User: The target is the ribonuclease P protein component from an Acidobacteriota bacterium.

Target sequence: MKPQKLRNSKQFRRVYDHGKRFHAPYFSIFFLSNEEAVQRIGITVTRKIGSAVVRNRCKRRLREIIKQYFPAVTGDCEWEKIGLDMVINVRSSFIDSSFDELKKSFSKVVDRYYLSVFDEQQKKAVNEECE

Starting binder: SKEKEKAIKFLRRIRRILWKERAKIINKIKAIFKKGELSDEDHKETKAMLGILSILSMLEKEIKQRLEAVKAQ

A model of the two together, with the target as the first chain:
Amino acid sequence: MKPQKLRNSKQFRRVYDHGKRFHAPYFSIFFLSNEEAVQRIGITVTRKIGSAVVRNRCKRRLREIIKQYFPAVTGDCEWEKIGLDMVINVRSSFIDSSFDELKKSFSKVVDRYYLSVFDEQQKKAVNEECE
Amino acid sequence: SKEKEKAIKFLRRIRRILWKERAKIINKIKAIFKKGELSDEDHKETKAMLGILSILSMLEKEIKQRLEAVKAQ
Repeated sequence: MKPQKLRNSKQFRRVYDHGKRFHAPYFSIFFLSNEEAVQRIGITVTRKIGSAVVRNRCKRRLREIIKQYFPAVTGDCEWEKIGLDMVINVRSSFIDSSFDELKKSFSKVVDRYYLSVFDEQQKKAVNEECE
Repeated sequence: SKEKEKAIKFLRRIRRILWKERAKIINKIKAIFKKGELSDEDHKETKAMLGILSILSMLEKEIKQRLEAVKAQ
């Protein structure tokens, strides 16, 4: 499954305003659920991170990490269809870290988000039965 | 009415089984995340368990829909 890009400033603003922020050593990620069963991703690398060359390298490495987390698979997995908009903010610690370390860190943060979705679904389902 | 009551009881039992299995898997993933440093095997296991949670959630939704249909009869 291949994620889409966040396309405009309105989509970015909605995620910043209403999303949940998760912190990690190399980036922070805002997650906002959506009703469309798609993943949309925006990447932010501010000028304080470095030169245009440095910022573009960060974006390239992060795009590859995202591609590896959301591979194109012939068989669908229903958990990958949970609708999600995310905005990823790169921290300066990202610049000199190994690809393997960045990839593991990214996977852990995104897996934590999906776990929280299932945890919340579990709590709601149990509460509805008690009513 | 007696058959309706039996069907409702059965569907509620199935839902409770699904909730118990989901809770076990959620807790296993939470325990993995408490380890600090995750191995490659930990990452693979976590993705597999999220996949299983997705399947169980789909089944629980199906049972809930059937339960609501039976109650409306």

Model: All structures and binding outcomes here are computed, and none has been tested experimentally.

User: Is W19E with S57M beneficial, detrimental or neutral?

Model: Strongly detrimental, by prediction. W19, in the binder's first helix, rests against target A125, V126 and E129. Glutamate loses that cover and puts a negative charge beside E129, a likely source of repulsion. M57, in the second helix, gains contact with target F118 and Q121, but the pair still falls short.

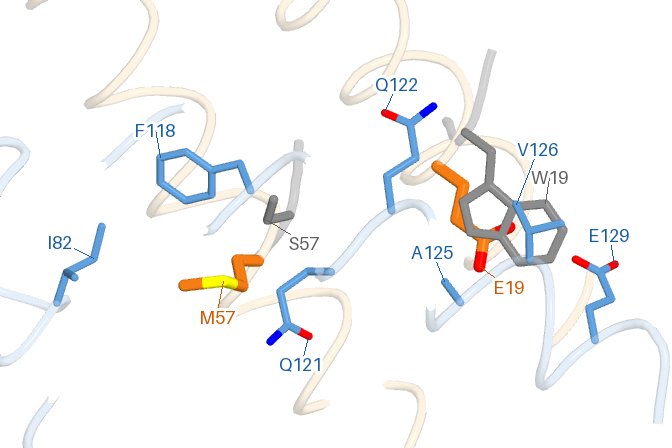
W19E and S57M near target F118, Q121 and E129, with old side chains gray, new ones orange and target residues blue. Each close-up shows one of several predicted models, with close polar atoms joined by dashes; some don't hold up in repeat predictions, and the text doesn't count them.

User: R22V with S54I would impair recognition of the target. True?

Model: Not true; predicted recognition stays steady. V22 gives up arginine's hydrogen bond to the target's F118 backbone but still meets Q122. I54 keeps serine's neighbours, target E78, W79 and F118, and adds I82. The starting design remains the incumbent.

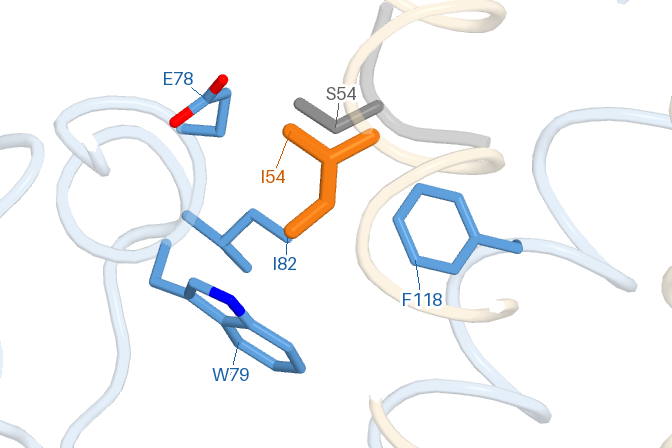
S54I with target E78, W79, I82 and F118.

User: How would W19L with Q73A change the interaction?

Model: It is predicted to strengthen it, and this design becomes the incumbent. L19 keeps the backbone hydrogen bond to target Q122 and the contact with A125, while letting go of V126 and E129. Binder R15 gains a salt bridge to target E128. Position 73 lies off the interface, so the smaller hydrophobic residue at 19 is the likelier cause.

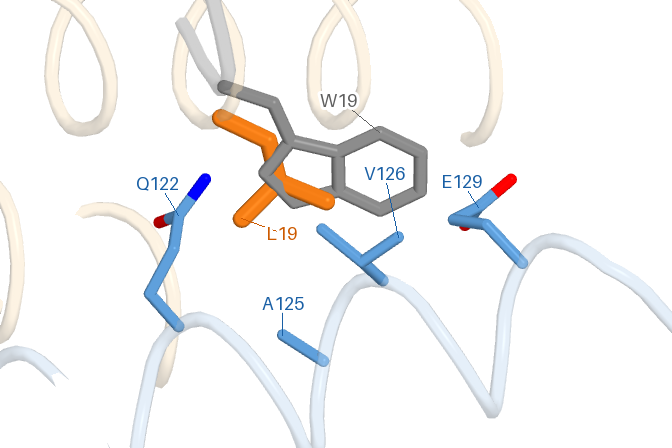
W19L with target Q122, A125, V126 and E129.

User: How should I26T with S57N rank against the incumbent?

Model: Below it, in the predictions. Binder I26 spans target L115, D119 and Q122, whereas the smaller, polar threonine reaches only L115. N57 preserves serine's hydrogen bond to target Q121 and adds contact with F118, so the loss more plausibly comes from position 26.

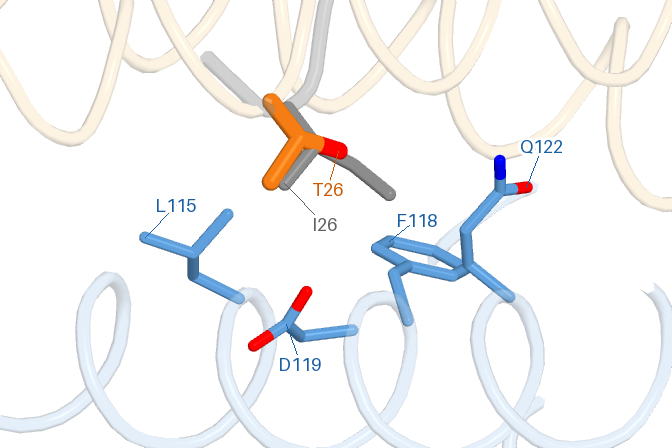
I26T with target L115, F118, D119 and Q122.

User: Would ordering F10A, I25T and I29V together give me a better binder?

Model: No, an equivalent one is expected. Binder positions 10 and 25 have no lasting hold on the target before or after, and valine at 29 still reaches target L115.

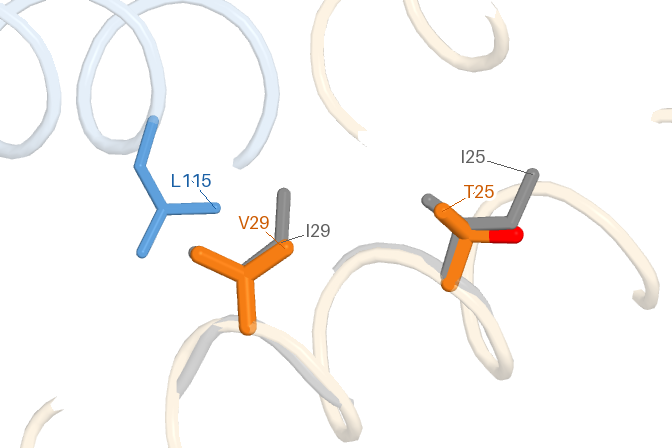
I29V and I25T with target L115.

User: Does combining H43E, K47V and L53S favour or disfavour binding?

Model: It heavily disfavours predicted binding. In the binder's second helix, H43 touches target K104, K47 touches Y69 and L53 touches F118. None of the replacements keeps its partner, even though glutamate might seem suited to K104. The damage cannot be assigned to any one substitution.

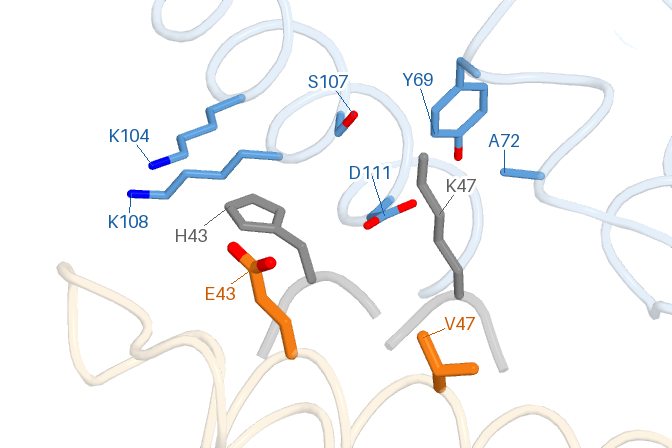
K47V and H43E with target Y69, K104 and their neighbours.

User: Which label fits R22H with L50I: beneficial, detrimental or neutral?

Model: Detrimental, as modelled. H22 lies against target F118 and Q122 but loses arginine's hydrogen bond to Q122 in the incumbent. I50 keeps target D111 and Y114 while trading F118 for W79 and L115. Since valine at 22 appears tolerated, the branching of I50 may be the problem, though histidine could contribute.

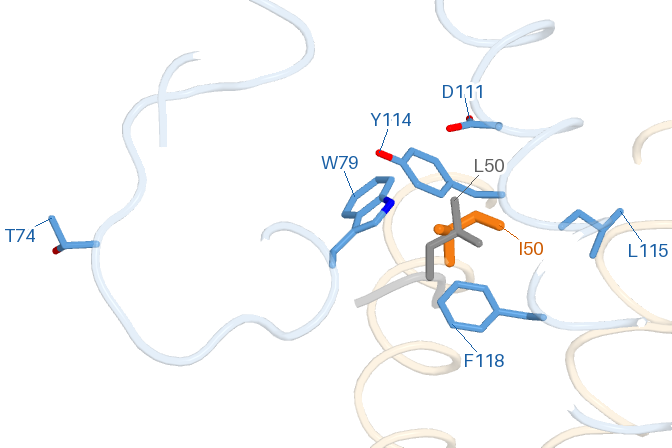
L50I with target W79, D111, Y114, L115 and F118.

User: R12K with I29K would impair recognition. True?

Model: True, predicted recognition is severely impaired. Binder position 12 only grazes the target near E129 with either residue. K29 still meets target L115, but sets a charged side chain against a hydrophobic one, which may be costly.

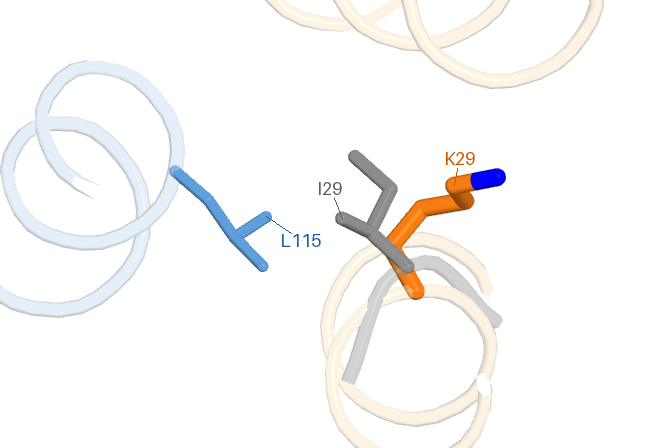
I29K beside target L115.

User: What would R22F, K47Y and L50H do to the interaction?

Model: They would weaken it greatly, the predictions say. F22 touches target F118 and Q122 without arginine's hydrogen bond, and Y47 extends from target Y69 to P71 and W79. H50 keeps leucine's neighbours but brings a polar ring against target Y114 and F118, plausibly a poor match. Binder L19 and I26 also lose their hold on target Q122.

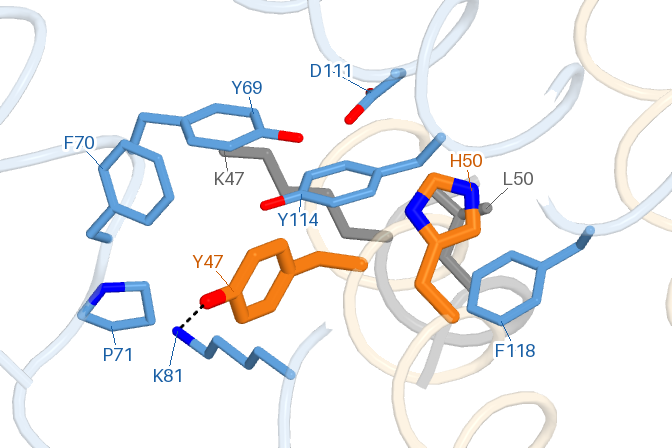
L50H and K47Y with target Y69, P71, D111, Y114 and F118.

User: Where does a design with R15K, L38M and K61E rank?

Model: Level with the incumbent in predicted binding. K15 loses arginine's salt bridges to target E128 and E129, which suggests they are dispensable here. M38, in the binder's loop, meets target K108 as leucine does, and position 61 stays clear of the target.

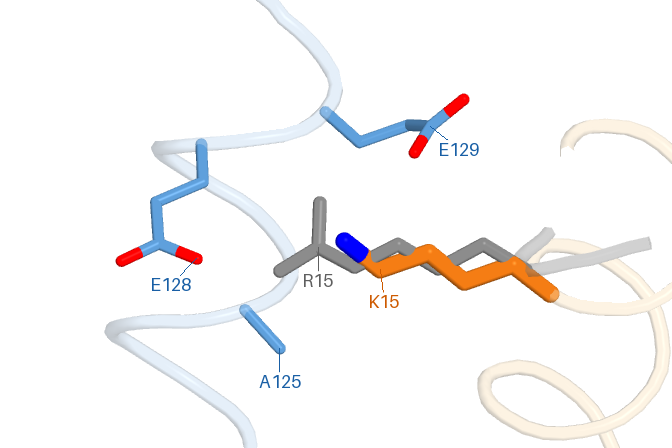
R15K with target A125, E128 and E129.

User: Would I get a better binder by ordering R22M, K47R and S54H?

Model: No, the prediction is an equivalent binder. M22 touches target Q122 without hydrogen bonding to it. R47 adds a salt bridge to target E80 and a hydrogen bond to the Y69 backbone, while H54 bonds to the backbone of target E78 and W79. These extra contacts bring no net gain.

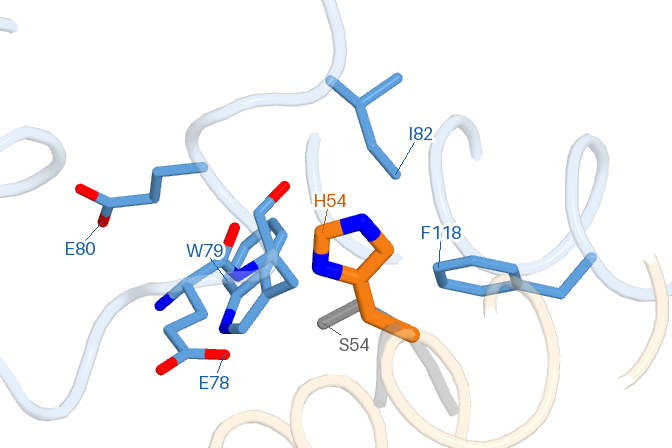
S54H with target E78, W79, E80, I82 and F118.

User: Comment on whether L19I with T46H favours binding.

Model: It disfavours binding in the model. I19 keeps leucine's contacts with target Q122 and A125, and H46 adds a hydrogen bond to target D111, which threonine already touches. The contacts do not explain the decline.

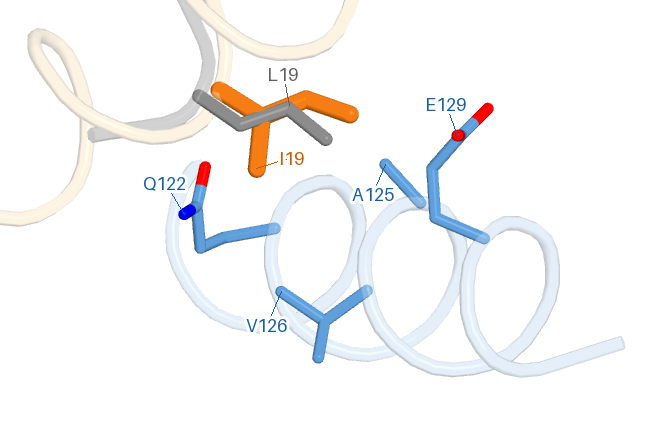
L19I with target Q122, A125, V126 and E129.

User: Choose a label for I29G, S54A and M58D: beneficial, detrimental or neutral.

Model: Beneficial, by prediction, making this the new incumbent. Binder M58 only skims target E80, whereas D58 forms a salt bridge with K81. A54 shifts from target F118 to E78 and W79, with a backbone hydrogen bond to K81. G29 nearly lets go of target L115. Binder T46 and K47 also gain hydrogen bonds to target D111 and S107, respectively. Engaging K81 is a plausible explanation, though no substitution is tested alone.

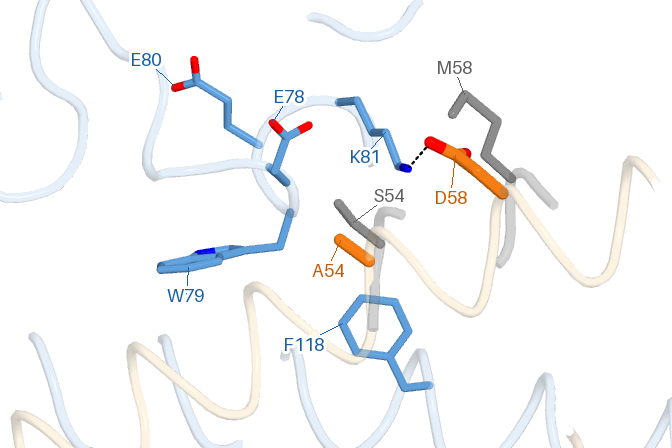
S54A and M58D with target E78, W79, E80, K81 and F118.

User: K9R, R22M and A23G together would impair recognition. True?

Model: Not true; computed recognition is about unchanged. M22 again replaces the hydrogen bond to target Q122 with simple contact. Binder position 23 only brushes Q122 either way, and position 9 is outside the interface.

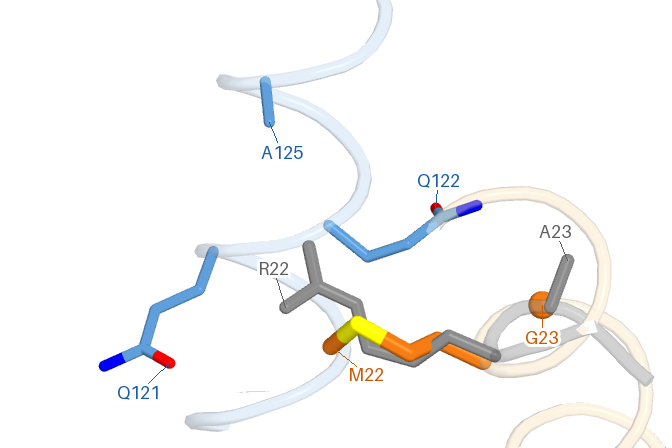
R22M and A23G with target Q121, Q122 and A125.

User: How would L38V, D58E and E60D affect the interaction?

Model: They are expected to weaken it. V38 still meets target K108, and D60 escapes glutamate's like-charge approach to target E128. E58 touches target K81 but loses the salt bridge, and the hydrogen bonds from binder T46 and K47 disappear. Aspartate's shorter reach may suit K81 better, although the other substitutions could share the blame.

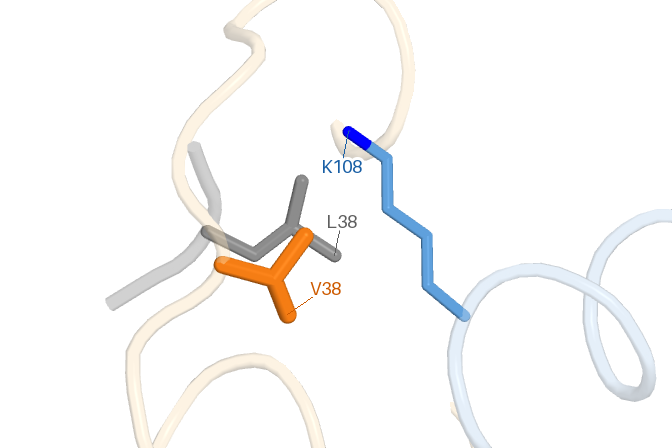
L38V beside target K108.

User: How does A7R with A23G and K61A rank against the incumbent?

Model: Level with it, as predicted. Binder positions 7 and 61 make no persistent target contact, and G23, like alanine, only skirts target Q122.

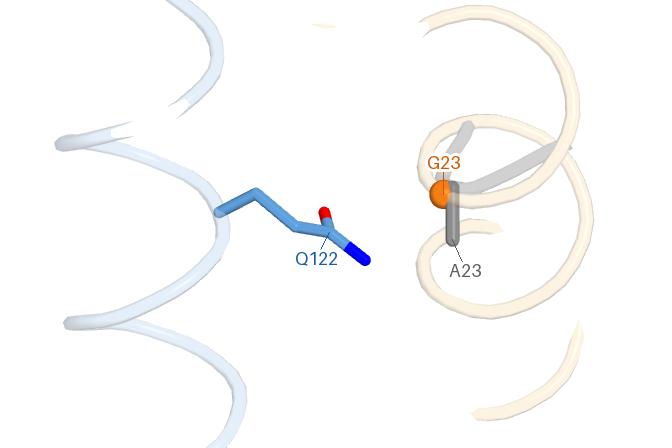
A23G beside target Q122.

User: Which design is best overall, and what does this target want?

Model: The best carries W19L, I29G, S54A, M58D and Q73A. It is predicted to bind better than the starting design, with a confidently modelled interface.

Final binder: SKEKEKAIKFLRRIRRILLKERAKIINKGKAIFKKGELSDEDHKETKAMLGILAILSDLEKEIKQRLEAVKAA

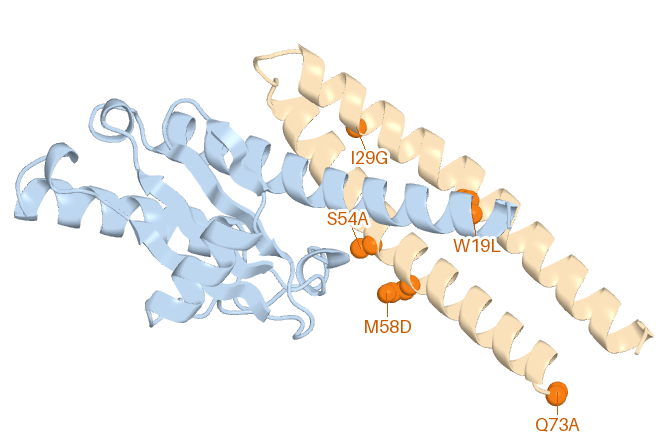
The final complex, with the target pale blue, the binder pale orange and side chains that differ from the start as orange spheres.

Model: The predictions favour hydrophobic cover along the target helix bearing Y114, L115 and F118, supplied by binder I26, F33, L50 and L53. They also favour leucine at binder 19, near target A125, and the combination of A54 and D58 near target W79 and K81.

Charge pairing surrounds this core: binder R12, R15 and R16 face target E128 and E129, K30 pairs with target D119, D40 with target K104, and K47 with target D111. Not every polar contact seems essential, since binder 15 tolerates lysine and 22 tolerates valine or methionine.

The predictions argue against glutamate at binder 19, lysine at 29, threonine at 26, rings at 22, replacing L50, and stripping the contacts of 43, 47 and 53 together. Each warning comes from combined substitutions, so individual effects remain inferred.